# Refining a minibinder against a TLDc domain-containing protein

The starting design is an 80-residue minibinder that lays its strands and loops against a TLDc domain-containing protein from flowering plants (Mesangiospermae). All structures and binding effects described here are computed predictions rather than measurements.

Target sequence: MSIHGRSQGPTSLRSCPGSGQNFGKELKCCYRATIDGFSATNFHQCCDFKGPCVIIGYTNNSFKFGAFNPEGYRSTDDYYETFDAFLFYWIENKTDPIILPKVGGSGAALFDYARGGPQFGADGLLIGPPLAPVMGGFAGPDTNSGVGDLRQAKSRLGLSYAKREDGKESIFGDESRATIEEVEVFCSPKIASLY

Starting binder sequence: MAKRKRRPVVISRETMSLEEARRRYPDGEYADVDDESLSPPSYSAVFMFRDEQGRLTLGFLNPDGTVAVQTFRFEELEED

The binder's M48 sits among target L27, V54, S188 and I191, while its L56, F72 and F74 gather around target F86. Binder F60 reaches target F88 and W90, and binder R6 forms a salt bridge with target D84. Each mutant is compared with its parent, the best design so far.

## 1. M48V + F72W

Binder M48, on strand 2, contacts target L27, V54 and I191; F72, on strand 4, meets target F86 and I99. Relative to the parent, the pair is likely very detrimental to binding. The mutant cannot be placed reliably on the target. Valine may leave a cavity, or tryptophan may crowd its neighbours.

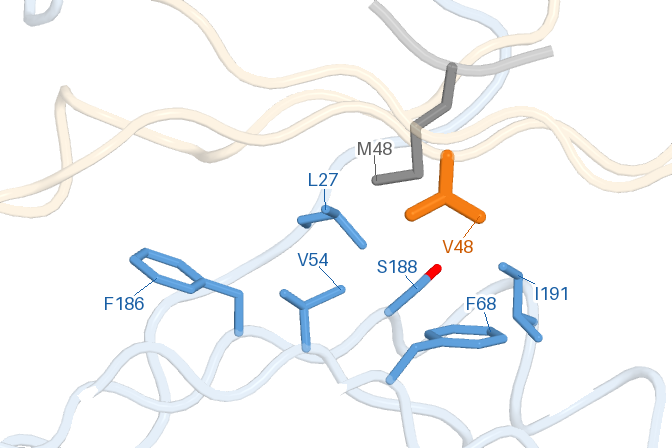
M48V near target L27, V54 and I191, with the old side chain gray, the new one orange and target residues blue. Each close-up shows one of several predicted models, with close polar atoms joined by dashes; the text counts only contacts that most of the models share.

## 2. E29D + F49D

Binder loop residue E29 touches target L27 and K190 and hydrogen-bonds to S188, while F49, on strand 2, grazes target I191. Our model suggests that these changes enhance recognition of the target, and the mutant becomes the parent.

D29 keeps the S188 bond and adds one to the backbone of target K190, whose side chain forms a salt bridge with D49. Acidic groups appear to suit this lysine's surroundings, though neither change is tested alone.

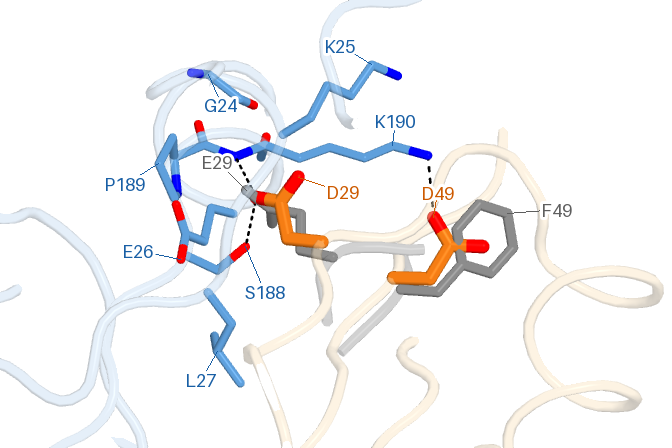
E29D + F49D near target K25, L27, S188 and K190.

## 3. L38F + Y43F + R50E

In the binder's loop, L38 brushes target R32 and Y43 rests on target K64; on strand 2, R50 meets target L194 and Y195. Were the binder to take on these changes, the predicted result would be weaker binding. The binder shifts, F43 moves to target Y58, and E50 finds no stable partner. Binder M48 also loses target I191, which may contribute.

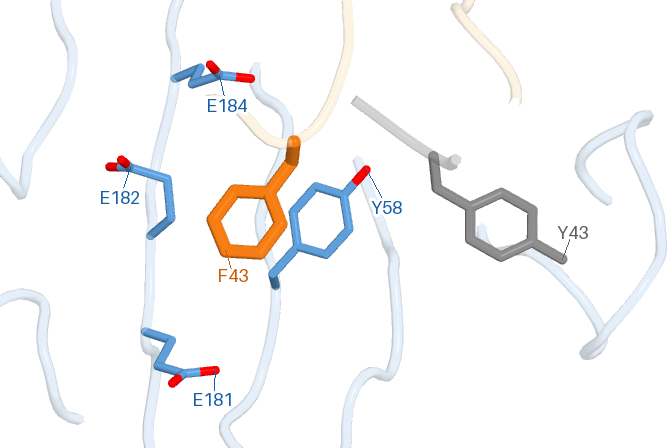
Y43F near target Y58 and E184, with the old binder overlaid on the new pose.

## 4. P8G + Y43F

Binder P8, on strand 1, lies against target F86 and P101, and Y43 against target K64. This pair is likely to bind far less well than the parent. No reliable pose emerges. Glycine removes both proline's packing surface and its backbone restraint, a plausible cost, but the missing tyrosine hydroxyl could matter too.

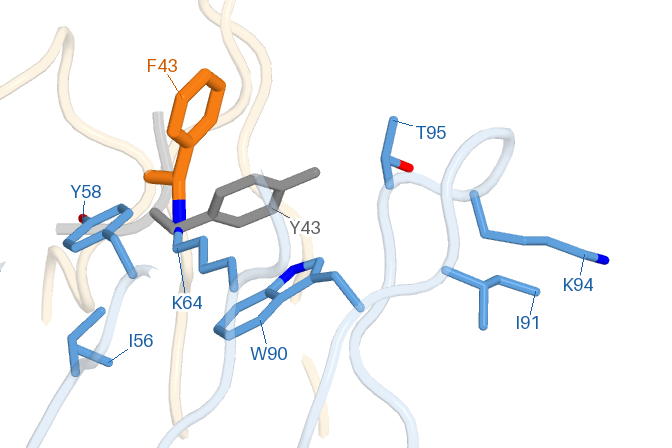
Y43F near target Y58, K64 and W90.

## 5. L38H + R50E

Binder L38 lightly touches target R32, and R50 leans on target L194 and Y195. The model suggests that the pair hinders recognition. H38 hydrogen-bonds to target R32 and E50 to target S193, but binder L56 separates from target F86. New polar bonds at the rim may not repay lost hydrophobic packing.

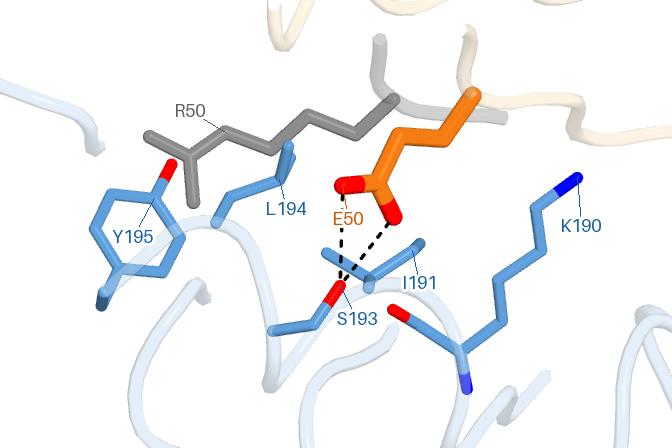
R50E near target S193, L194 and Y195.

## 6. A68S + Q70G

On binder strand 4, A68 touches target T95, while Q70 hydrogen-bonds to target D96 and rests on P97. Adopting both changes would be expected to weaken binding. S68 makes only glancing contacts, G70 holds none, and binder F72 loses target F86. Glycine may loosen the strand as well as removing glutamine's interactions.

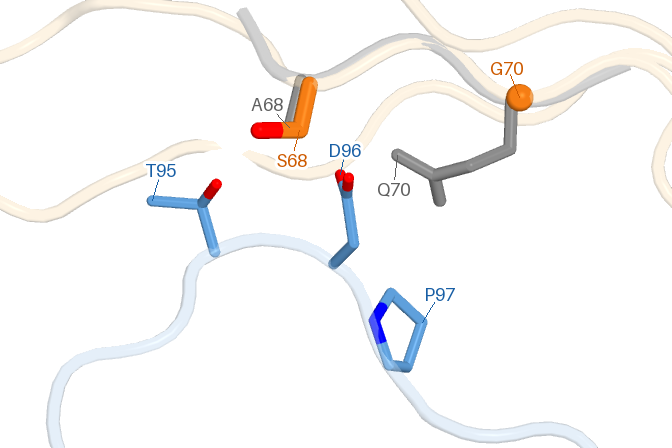
A68S + Q70G near target T95, D96 and P97.

## 7. S37D + D49Q + F74H

Binder loop residue S37 has no lasting partner, D49 pairs with target K190, and F74, on strand 4, covers target D84 and F86. Together the changes are likely very harmful to binding. The pose becomes uncertain. Glutamine cannot keep the salt bridge, and histidine is more polar than phenylalanine; either could contribute.

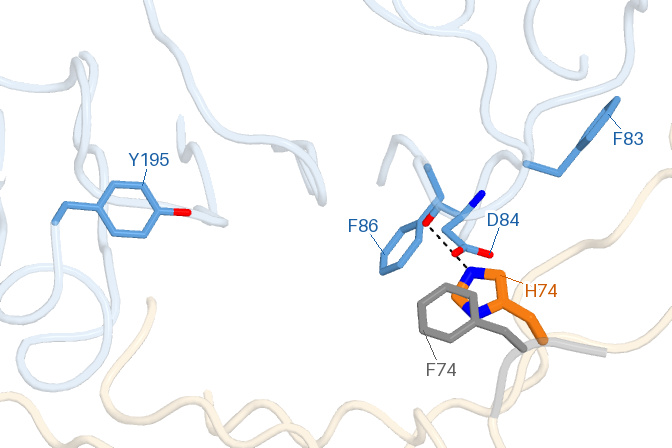
F74H near target F83, D84 and F86.

## 8. Y43V + L56M

Binder Y43 contacts target K64, and L56, on strand 3, nestles among target F68, F86 and I191. Our model indicates that these changes impair recognition. In a shifted pose, V43 only skims target E184, and M56 retains just F68 from leucine's partners. Branched leucine may fill this hydrophobic patch better than flexible methionine.

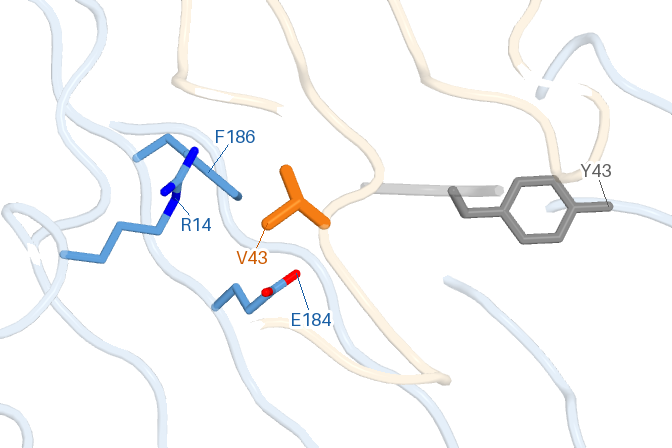
Y43V near target R14, E184 and F186, with the old binder overlaid on the new pose.

## 9. G28A + S42G

Both positions lie in binder loops: G28 grazes target K25 and K190, and S42 has no persistent contact. With these changes, the predicted result is improved binding, and both are carried forward.

The new residues touch the target only lightly. Binder D29 gains packing against target S188, although binder D32 approaches the like-charged target E26. Altered backbone preferences may help the loops settle; direct contacts explain little.

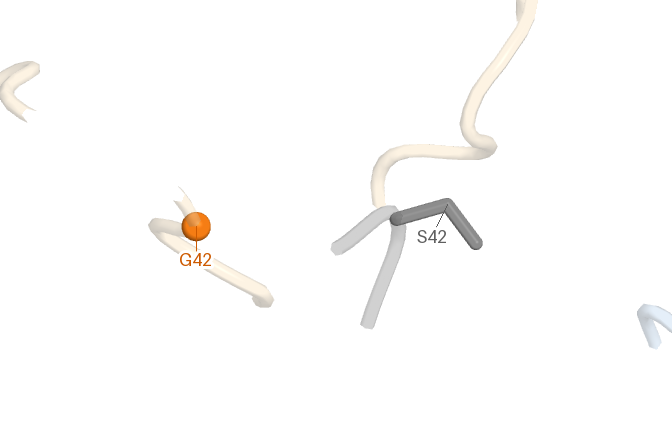
S42G, with the old binder overlaid on the new pose and no target residue close enough to draw.

## 10. V46H + F74Y

Binder V46, on strand 2, skims target L27, while F74 lies against target D84 and F86. Compared with the new parent, this mutant is likely much poorer at binding. Y74 hydrogen-bonds to the D84 backbone but leaves F86. H46 remains marginal, yet nearby binder M48 loses target L27. Packing may be disturbed at both sites.

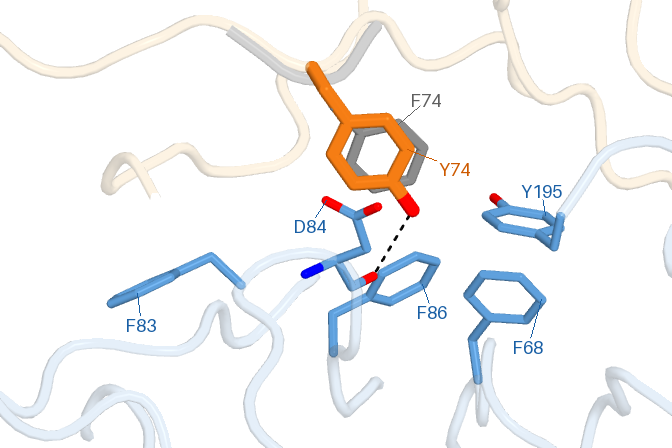
F74Y near target F68, D84 and F86.

## 11. P41S + S44T + R50D

In the binder's loop, P41 brushes target R32, and S44 hydrogen-bonds to target Y58 and E184. Binder R50 now forms a salt bridge with target D84 and touches I191. The model suggests that the changes severely hinder recognition. The binder shifts, T44 loses serine's hydrogen bonds, and D50 cannot pair with D84. Losing these polar anchors plausibly outweighs a new salt bridge between binder K3 and target E81.

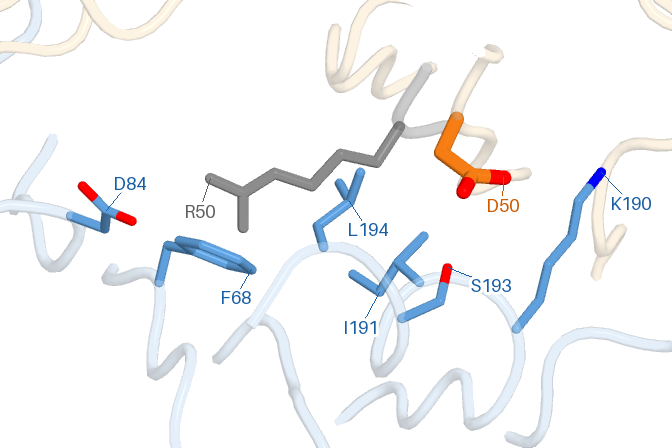
R50D near target D84, K190, I191 and L194.

## 12. K3L + R4Y + K5H

Near the binder's N-terminus, K3 grazes target E71, E81 and T82, while R4 brushes target F83 and K5 rests on it. Replacing all three would bring a large predicted loss of binding. Y4 and H5 keep similar contacts and L3 has no stable one, which hardly explains the drop. Removing positive charge near acidic target residues is one possibility.

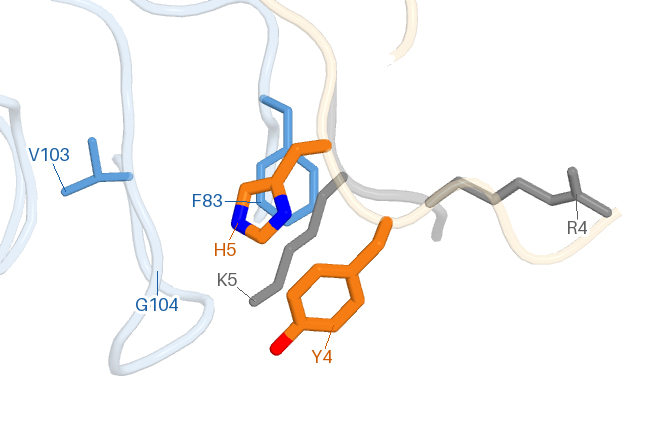
R4Y + K5H near target F83, V103 and G104.

## 13. K3Y + F74L

Binder K3 lies loosely beside target E71 and E81, and F74 contacts target D84 and F86. The pair is likely highly detrimental to binding. Without a dependable pose, neither the lost charge nor the lost aromatic ring can be singled out.

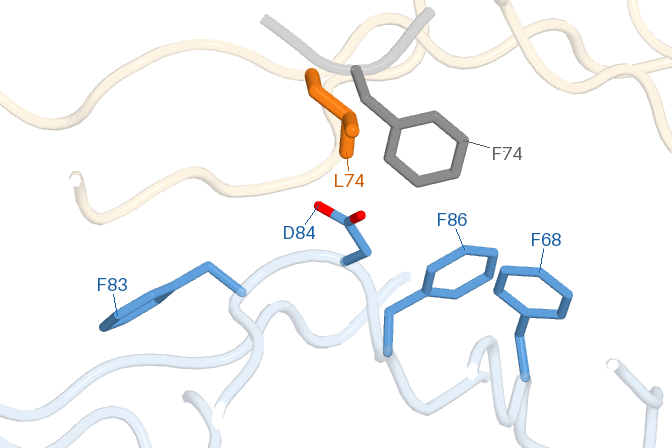
F74L near target F68, F83, D84 and F86.

## 14. A45V + R50L + A68S

Binder loop residue A45 touches target F186, R50 meets target D84 and I191, and A68 touches target T95. Our model suggests that the combination enhances recognition, making this mutant the parent.

V45 spans target L27, I56 and F186. L50 gives up the salt bridge but lies against I191 and L194 on a target helix, and S68 hydrogen-bonds to the backbone of target T95. Fuller hydrophobic packing probably helps, although the changes share the credit. A68S also appears in mutant 6, so a change in a losing pair need not be harmful itself.

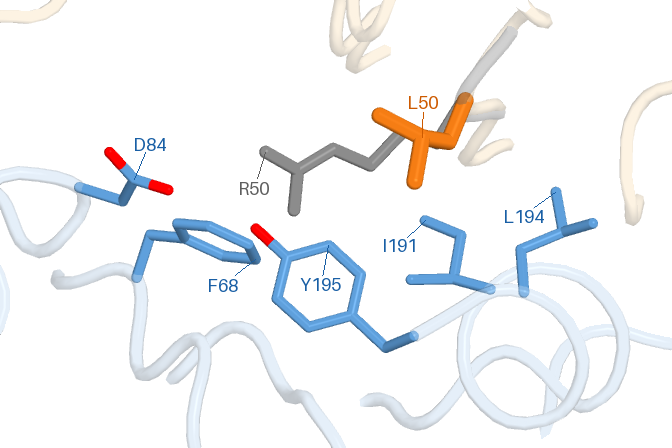
R50L near target D84, I191 and L194.

## 15. V45A + L50K

Binder V45 contacts target L27, I56 and F186, and L50 contacts target I191 and L194. Were both replaced, binding would be expected to weaken. A45 reaches only F186, while K50 keeps leucine's partners but brings a charge to them. This supports the inference that these sites reward nonpolar bulk.

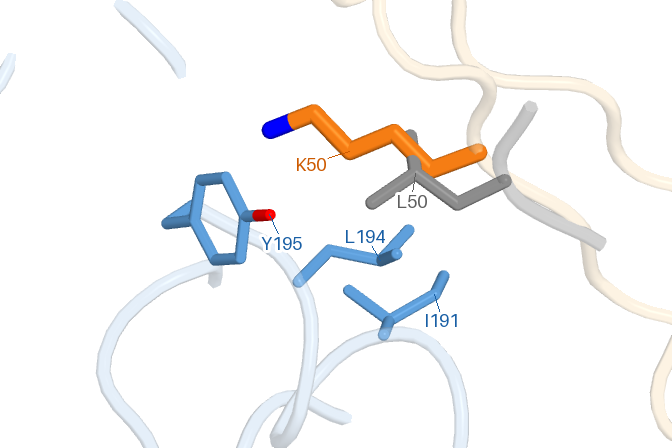
L50K near target I191, L194 and Y195.

## 16. M48F + L50E

Binder M48 is surrounded by target L27, V54, F186, S188 and I191, with L50 alongside on the target helix. These changes are likely to damage binding greatly. F48 loses target F186 and I191, E50 makes only faint contacts, and binder D27 and D29 lose their hydrogen bonds to target K190. A rigid ring and a carboxylate may both fit this surface poorly.

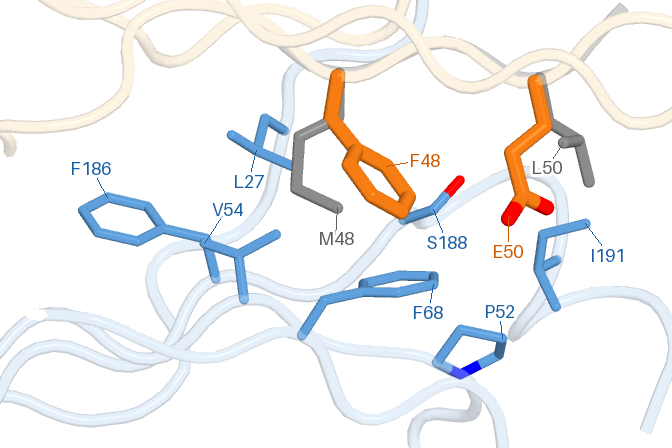
M48F + L50E near target L27, V54, F186 and I191.

## 17. R7E + V46A

Binder R7, on strand 1, only grazes target F83, as V46 does target L27. The model suggests that the pair leaves recognition about the same, and the parent is retained. Both new side chains remain peripheral, which may explain the tolerance, even though binder Y30 loses a backbone hydrogen bond to target K25.

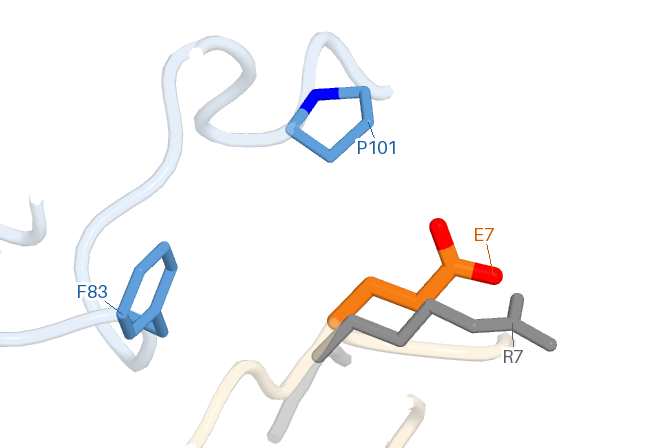
R7E near target F83 and P101.

## 18. F47L + F74L

Binder F47, on strand 2, brushes target L27, and F74 rests on target D84 and F86. With leucine at both positions, the predicted result is weaker binding. L74 exchanges target F86 for F68, and binder S68 loses its hydrogen bond to target T95. Lost F86 contact, also seen with tyrosine here, is a plausible cause.

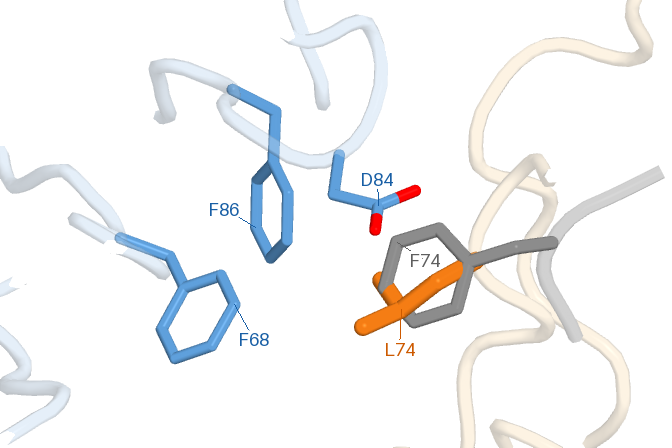
F74L near target F68, D84 and F86.

## What the target wants from a binder

The best design is mutant 14, which carries G28A + E29D + S42G + A45V + F49D + R50L + A68S. It is predicted to bind far better than the starting design, with a confidently modelled interface.

Final binder sequence: MAKRKRRPVVISRETMSLEEARRRYPDADYADVDDESLSPPGYSVVFMDLDEQGRLTLGFLNPDGTVSVQTFRFEELEED

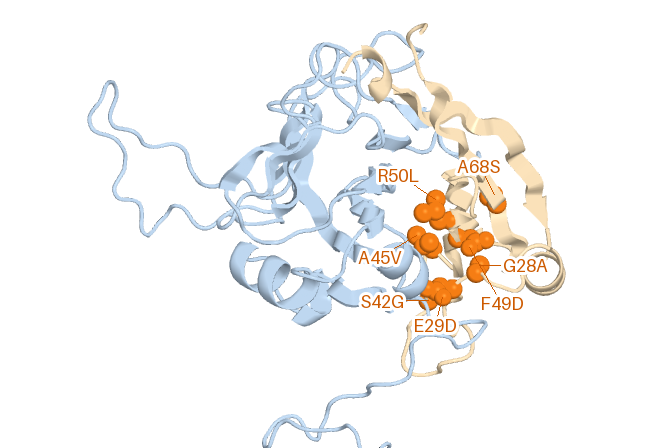
The final complex, with the target pale blue, the binder pale orange and side chains that differ from the start as orange spheres.

The predictions favor a closely fitted hydrophobic centre: valine at binder position 45 and methionine at 48 against target L27 and F186, and leucine at 50 against target I191 and L194. Binder P8, L56, F72 and F74 surround target F86, while F60 covers target F88 and W90.

Around this centre, they favor short polar side chains: aspartates at binder positions 29 and 49 for target S188 and K190, and serine at 44 for target Y58 and E184. Binder S68 and Q70 bond to the target's T95–D96 loop. Small residues at binder positions 28 and 42 and a basic N-terminus also appear suitable.

The predictions disfavor acids at binder position 50, glycine at 8 or 70, and replacement of Y43, M48 or F74. Because every mutant combines changes, these preferences remain inferences, but a new hydrogen bond repeatedly fails to compensate when hydrophobic packing is lost.